Engineer: A methionine in one of the target's loops meets side chains from both binder helices. The target is a protein tyrosine phosphatase from an unclassified Candidatus Omnitrophota bacterium, and the binder is a 65-residue minibinder.

Target sequence: MIKSILIVCTGNSCRSVMAEGLLKKFLKSKGCEDIKIISAGIGTMPGMMASPNTIEVMKMEGVDVSSHRAQLVTEDMIKDVDLVLGMEPVHVATVLSMTPEAKDKTFLLLEYVYKNENDKPTNIAISDPIGKPKEVYESVFMTIKDAIERLVKRICGSQ

Starting binder: QELFRIQFEFFRKELKNFIKIIRTLGLSPEEAQELYEGFHRLWKPFLEFFLQFEQRLEERRRRRQ

Here is the predicted structure of the unmutated complex.
């Protein structure tokens, strides 16, 4: 019964943009378009574009994120969604420091999608690619893409 | 979580001041992005340290009780 998801990273220019864009695309392809997806950052400049490497890697997947504008996470955003997904422990900690009552709906993305899975990775955080070579963005993208494919299966019902 | 929360509030206050400064300097979008990336590199590890430190303190308290 998930109808709304907030995806959080630090800058809202890389990881959460990748996740939001992929999730919207894959939900549409599965006919689950009535699920609201938003993203935000714990510390960004409002209005900032997605990073060039993010735009490029997402374009290769057929997803245009060039119109994305970063926003700061607010308590209202946290309260207004059914599920909050962070990339690293600091994102989850920030959400809970802002809105303690969100504890039962706030998870790391990899924590959530690998719950009860035998192939769970040892590291359930998704590292920040900012300031690193394009290959790191591509690696982060592939990790997020796999996670979002799993997420769609969980929230769009079994196929 | 009290120490992490205080440090996060400090970070948010400094970010707000940082945005005000950028708006008064007339920086290009590229210059503003570069400055933000520098700010991000300083404050993210700072917050992570306090999160990890508080988690270790909580674990020690549980073991001693």
């Amino acid at each position: 019964m998930i109808k709304s998801i907030l995806i959080v990273c630090t800058g809202n220019s890389c990881r959460s943009v990748m996740a939001e864009g992929l999730l919207k695309k894959f939900l549409k392809s599965k006919g689950c378009e009535d699920i609201k997806i938003i993203s935000a950052g714990i510390g960004t400049m409002p209005g900032m574009m997605a990073s060039p490497n993010t735009i490029e890697v997402m374009k290769m997947e057929g997803v245009d994120v060039s119109s994305h504008r970063a926003q700061l996470v607010t308590e209202d955003m946290i309260k207004d969604v059914d599920l909050v997904l962070g990339m690293e422990p600091v994102h989850v900690a920030t959400v809970l420091s802002m809105t303690p009552e969100a504890k039962d709906k706030t998870f790391l993305l990899l924590e959530y999608v690998y719950k009860n899975e035998n192939d769970k990775p040892t590291n359930i955080a998704i590292s920040d690619p900012i300031g690193k070579p394009k290959e790191v963005y591509e690696s982060v993208f592939m990790t997020i893409k796999d996670a979002i494919e799993r997420l769609v299966k969980r929230i769009c019902g079994s196929q | 979580q009290e120490l992490f929360r205080i440090q996060f509030e400090f970070f948010r206050k400094e970010l707000k001041n940082f945005i005000k400064i950028i708006r008064t300097l007339g920086l290009s979008p590229e210059e503003a992005q570069e400055l933000y990336e520098g700010f991000h590199r300083l404050w993210k590890p700072f917050l992570e340290f306090f999160l990890q430190f508080e988690q270790r303190l909580e674990e020690r308290r549980r073991r001693r009780q």

Analyst: That is the target's M45, in a loop with G43, P46 and M48. The site also takes in a helical patch around V90, A93 and T94, and the acidic E88. All structures and outcomes here are model predictions, untested by experiment.

Engineer: What does F4D+E37K do? The binder's F4 rests on the target's V90, A93, T94 and S97, and its E37 on I130.

Analyst: The model finds this variant far less likely to bind and cannot place it confidently. Putting a carboxylate against a largely nonpolar patch is probably costly, though the charge reversal at 37 may contribute.

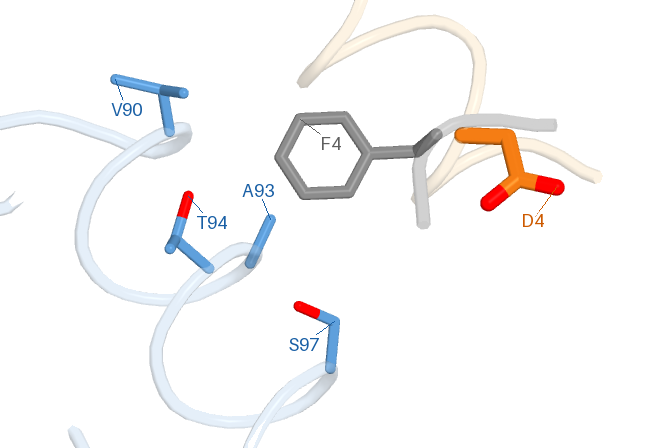
F4D beside the target's V90, A93, T94 and S97, with the old side chain gray, the new one orange and target residues blue. Only one of the repeated predictions is pictured each time, with dashes for its possible hydrogen bonds; the text goes by what most predictions agree on, which may be fewer bonds.

Engineer: And F8L+H40V? F8 lies against the target's T94 and M98, while H40 touches T10 and I130 and hydrogen-bonds to D128.

Analyst: Binding becomes far more likely, by the model, and this is now the running best. L8 keeps T94, and V40 only grazes the target's T10 and G43. Smaller side chains may let the helices settle better, but the contacts, mostly losses, don't explain the gain.

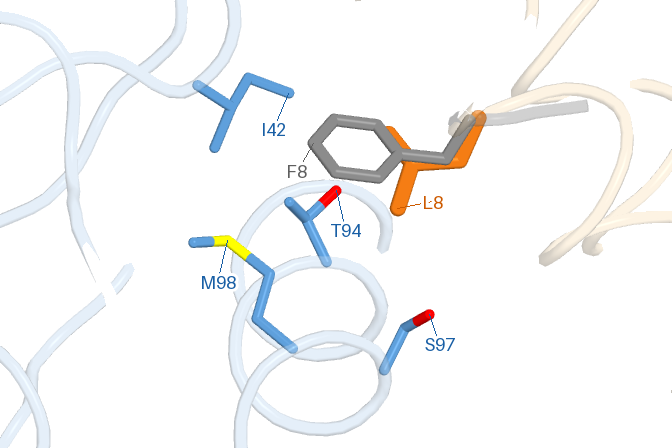
F8L with the target's I42, T94, S97 and M98.

Engineer: What about R41M+W43G? Neither binder residue has a lasting contact with the target.

Analyst: The predicted chance of binding is about the same, so the running best stays. M41 reaches the target's I130 and G131, position 43 still makes no steady contact, and the binder's F11 leaves the target's G43. The changes may be minor or may cancel.

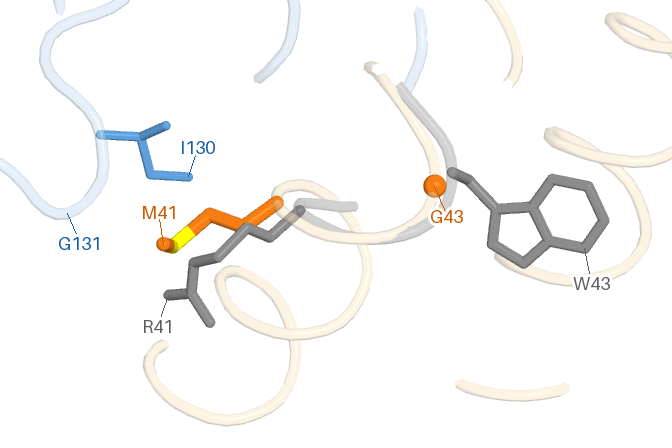
R41M+W43G with the target's I130 and G131.

Engineer: Take L8M+A32Y. L8 sits on the target's T94, and A32 just brushes M45.

Analyst: That is far less likely to bind, by the model. M8 adds the target's I42 and Y32 leans on M45, but the binder's Q33 loses M48 and its L51 loses V90. A ring in place of alanine may nudge the second helix away.

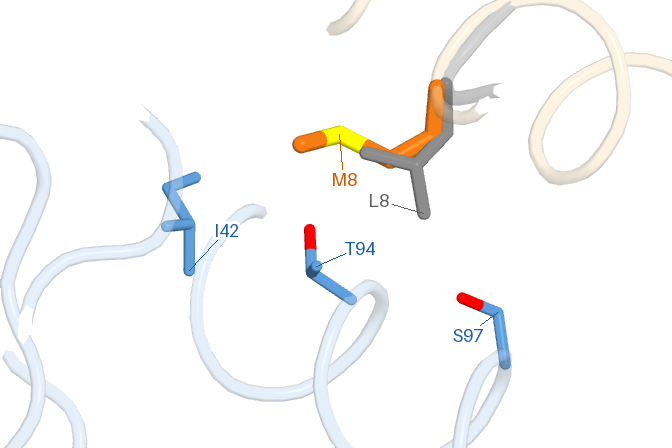
L8M with the target's I42, T94 and S97.

Engineer: How does I19L+A32W fare? I19 lies against the target's M45, which A32 grazes.

Analyst: The model rates binding far less likely. Both new residues touch M45, but Q33 again loses the target's M48, and the binder's R23 loses a hydrogen bond to the P46 backbone. Two setbacks with rings at 32 suggest limited room, although neither swap is isolated.

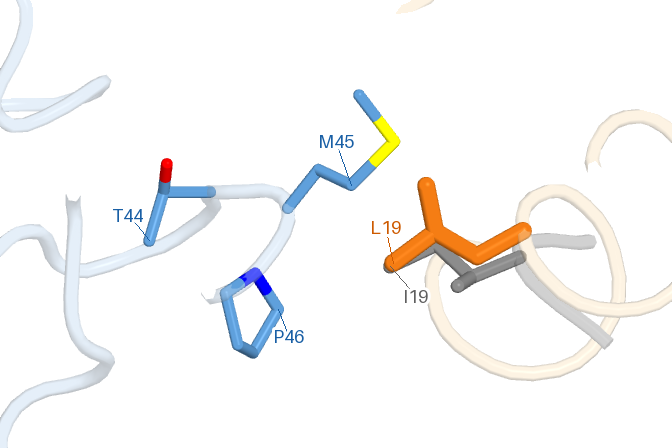
I19L with the target's T44, M45 and P46.

Engineer: And R12V+I19F? R12 hydrogen-bonds to the backbone of the target's I42 and V73 and touches L72, while I19 meets M45.

Analyst: This one is far less likely to bind, by the model, and has no reliable pose. Valine cannot replace arginine's reach or its side-chain hydrogen bonds, and phenylalanine may crowd the loop.

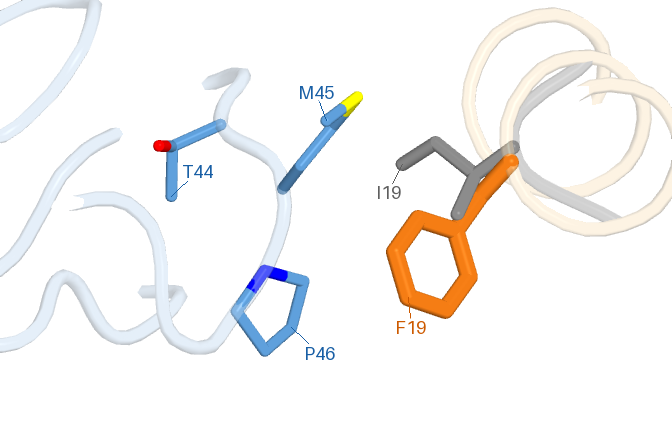
I19F with the target's T44, M45 and P46.

Engineer: What happens with I19V+K44Y? I19 touches the target's M45. K44 forms salt bridges with the target's E88 and D128 but sits near its positively charged R15.

Analyst: By the model, it is more likely to bind, and it becomes the running best. V19 keeps M45, while Y44 hydrogen-bonds to E88 and lies against E88 and V90. The binder's L47 also gains V90. Tyrosine plausibly keeps a polar link while avoiding repulsion from R15, though the valine may share the credit.

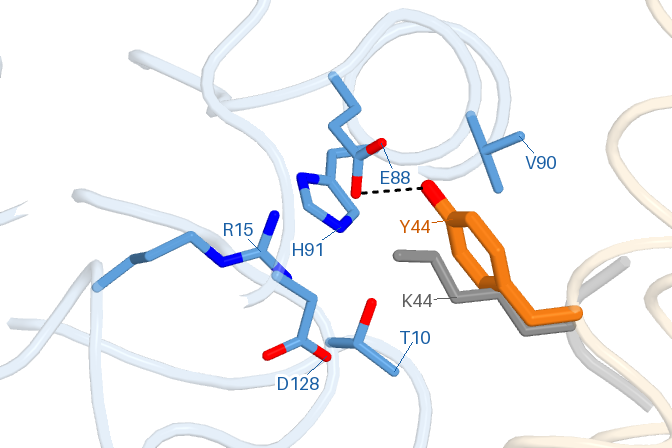
K44Y with the target's T10, R15, E88, V90, H91 and D128.

Engineer: Then K13E+I22V? K13 has no steady partner on the target, and I22 rests on its M45.

Analyst: Binding is less likely, the model says. E13 stays clear and V22 still meets M45, but despite gains elsewhere, the binder's R23, Q33 and L47 lose the target's P46, M48 and V90, respectively. The shorter side chain or the reversed charge may shift how the binder sits.

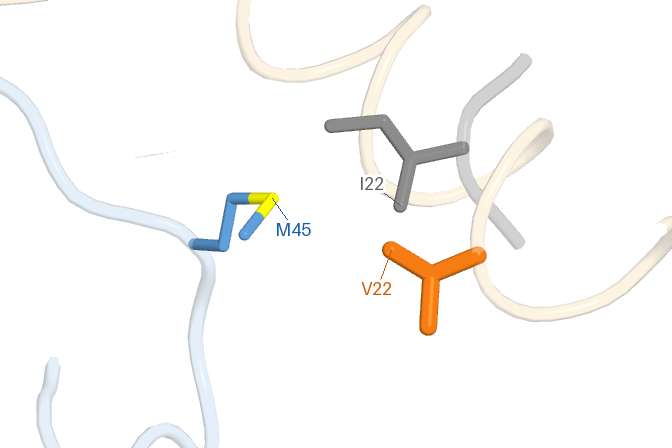
I22V with the target's M45.

Engineer: What of Q33R+R41M? Q33 lies on the target's M48, and R41 skims I130.

Analyst: The model makes it far less likely to bind and finds no trustworthy placement. R41M was tolerated earlier, but with a different partner swap and on a different design, so the cause is unclear.

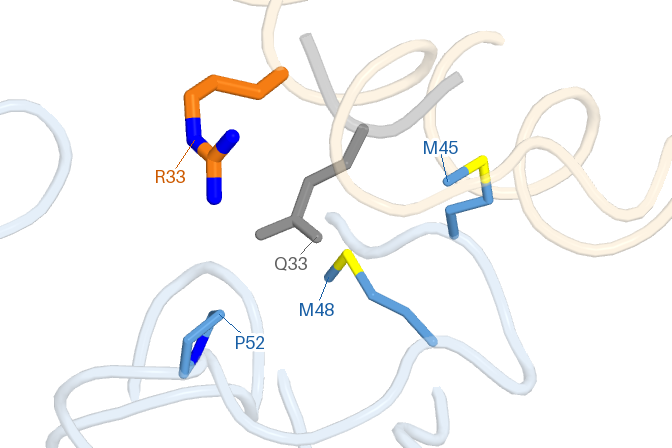
Q33R laid onto the earlier design's pose, with the target's M45, M48 and P52.

Engineer: Consider R12L+V19F. R12 bonds to the target's backbone at I42 and V73 and now touches M98, while V19 sits on M45.

Analyst: The predicted likelihood of binding falls far below the running best. L12 hardly reaches I42, and both hydrogen bonds are gone. F19 covers the target's T44 and M45, but the binder's F11, L15 and R23 each lose a contact with that loop. Lost anchoring and extra bulk could both be responsible.

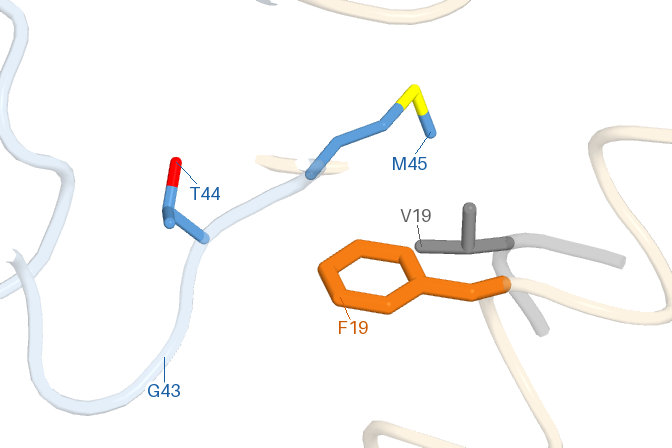
V19F with the target's G43, T44 and M45.

Engineer: And L15V+R23S? The binder's L15 covers the target's G43 and T44, and R23 bonds to the P46 backbone.

Analyst: It comes out far less likely to bind in the model. V15 keeps only G43, S23 holds nothing steadily, and the binder's L47 and E48 come off the target's V90. Both replacements are probably too short to hold the loop as before.

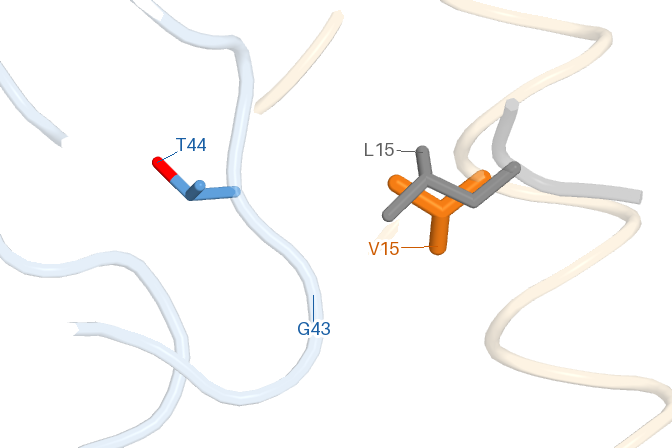
L15V with the target's G43 and T44.

Engineer: How about F4W+Y44L? F4 touches the target's V90 and A93. Y44 lies on E88 and V90, hydrogen-bonding to E88.

Analyst: By the model, binding is far less likely. W4 sits on the target's A93 and S97, and L44 on T10, so both leave V90. Leucine also has no hydroxyl for E88. Giving up that shared patch probably matters.

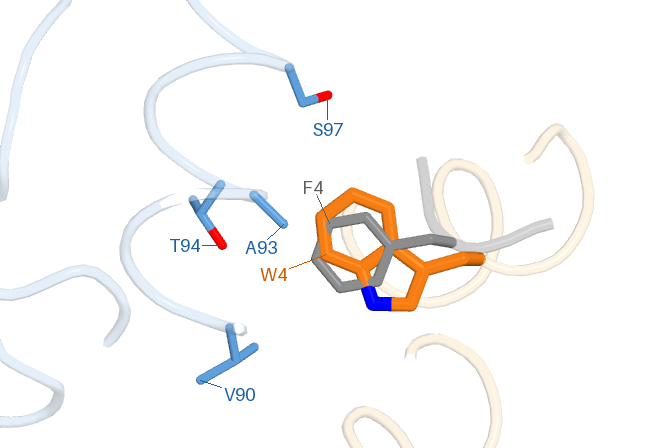
F4W with the target's V90, A93, T94 and S97.

Engineer: What does Q33F+Y44E give? Q33 touches the target's M48, and Y44 holds E88 and V90.

Analyst: It gives a variant the model considers far less likely to bind, with no dependable pose. Glutamate near the target's acidic E88 and D128 would be expected to repel them, though F33 may also interfere.

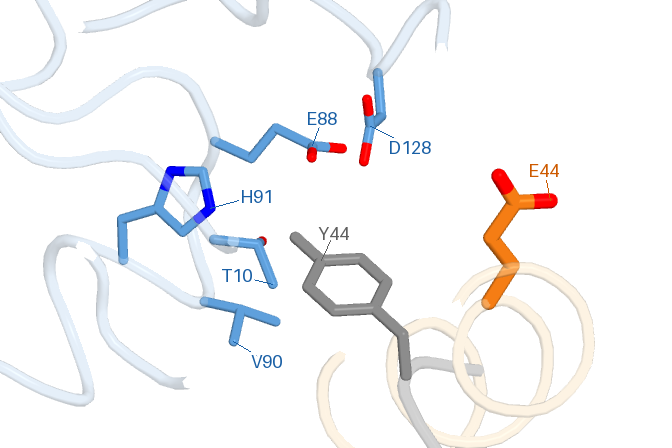
Y44E laid onto the earlier design's pose, with the target's T10, E88, V90, H91 and D128.

Engineer: And Y36L+Y44M? Y36 bonds to the target's G43 backbone and lies across G43, T44, M45 and M48. Y44 has its E88 and V90 contacts.

Analyst: The model cannot settle on a pose and judges binding far less likely. Both replacements are hydrophobic, but neither has a flat ring or a hydroxyl, so two anchors are probably lost together.

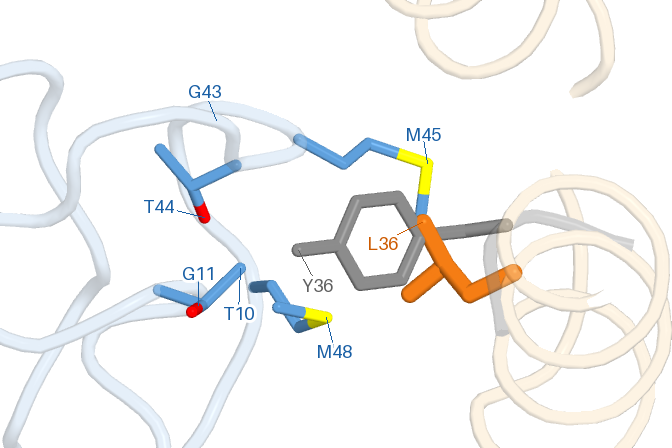
Y36L laid onto the earlier design's pose, with the target's T10, G11, G43, T44, M45 and M48.

Engineer: Take R12E+R23Y. Both arginines bond to the target's backbone, R12 at I42 and V73, and R23 at P46.

Analyst: This pair is far less likely to bind, by the model, and its placement is uncertain. Backbone carbonyls need hydrogen-bond donors, which arginine supplies and glutamate does not. All three replacements at 12 accompany large setbacks, though always with a second swap.

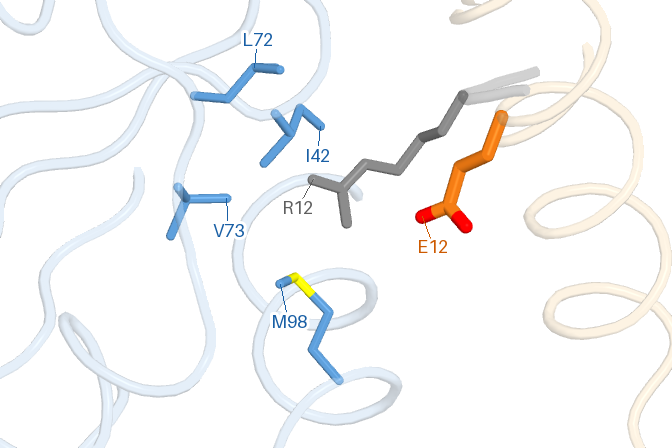
R12E with the target's I42, L72, V73 and M98.

Engineer: What about R23F+E48V? R23 has its bond to the target's P46, and the binder's E48 touches V90 near the like-charged E88.

Analyst: The model puts it down as less likely to bind. F23 rests on the target's M45, and V48 keeps V90 without the charge clash. Apparently that does not make up for the lost backbone hydrogen bond.

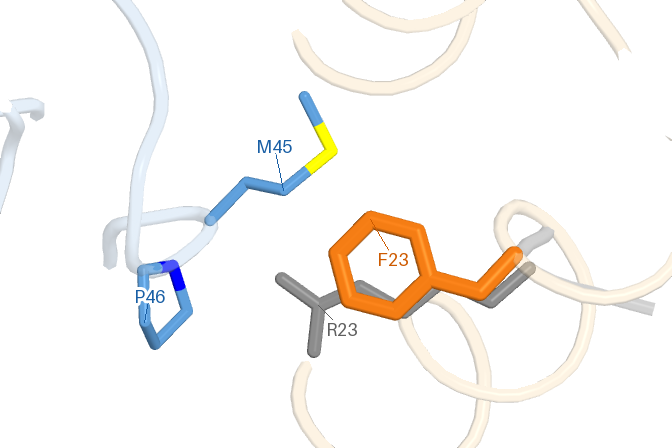
R23F with the target's M45 and P46.

Engineer: And V19L+Y36R? V19 touches the target's M45, while Y36 spans G43, T44, M45 and M48 and bonds to the G43 backbone.

Analyst: Binding looks far less likely to the model, and no convincing pose emerges. Arginine can donate hydrogen bonds but, like leucine at 36, probably cannot match the ring's fit. Leucine at 19 also figures in an earlier setback, so either swap could matter.

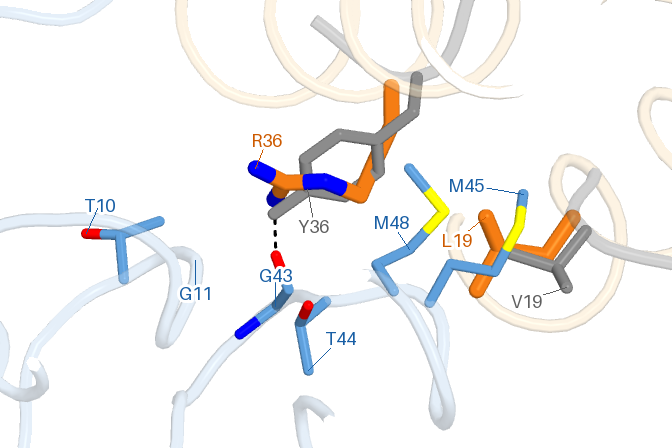
V19L+Y36R with the target's T10, G11, G43, T44, M45 and M48.

Engineer: How does Q7A+Q33R do? Q7 has no regular contact with the target, and Q33 lies on its M48.

Analyst: It is more likely to bind, by the model, and takes over as the running best. A7 stays off the target. R33 keeps M48, adds P52 and hydrogen-bonds to the backbone of M49 and A50. Those bonds plausibly help, but alanine may also steady the helix. Since Q33R fared much worse alongside R41M, its value seems to depend on the other swaps.

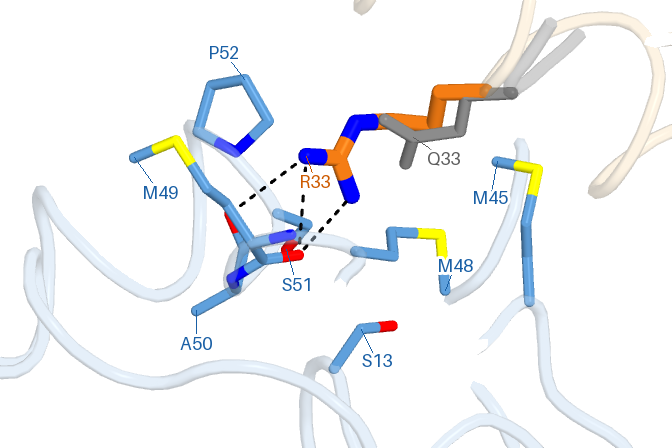
Q33R with the target's S13, M45, M48, M49, A50, S51 and P52.

Engineer: Which design is best overall?

Analyst: That one, carrying Q7A+F8L+I19V+Q33R+H40V+K44Y. The model finds it far more likely to bind than the start and is confident of its interface.

Final binder: QELFRIALEFFRKELKNFVKIIRTLGLSPEEARELYEGFVRLWYPFLEFFLQFEQRLEERRRRRQ

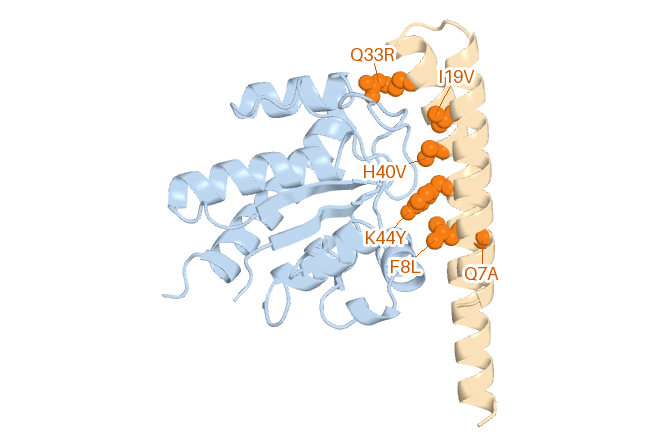
The whole final complex, with the target pale blue, the binder pale orange and side chains that differ from the start as orange spheres.

Engineer: So what does this target want from a binder?

Analyst: The swaps come in pairs, so single-position preferences are inferences. The predictions favor hydrogen-bond donors for the target's loop backbone: R12 for I42 and V73, R23 for P46, Y36 for G43 and, with R41 retained, R33 for M49 and A50. They favor moderately sized nonpolar side chains along that loop, namely L15, V19 and I22, with a small A32 and the ring of Y36 beside the target's M45.

On the helical patch, the predictions favor the binder's F4, L8, L47 and L51, with Y44 bridging the target's V90 and E88, and a compact valine at 40. They argue against acidic residues at binder positions 4, 12 and 44, rings at 19 or 32, shortening L15, and trading the hydrogen-bonding arginines or tyrosines for side chains that offer only nonpolar contact.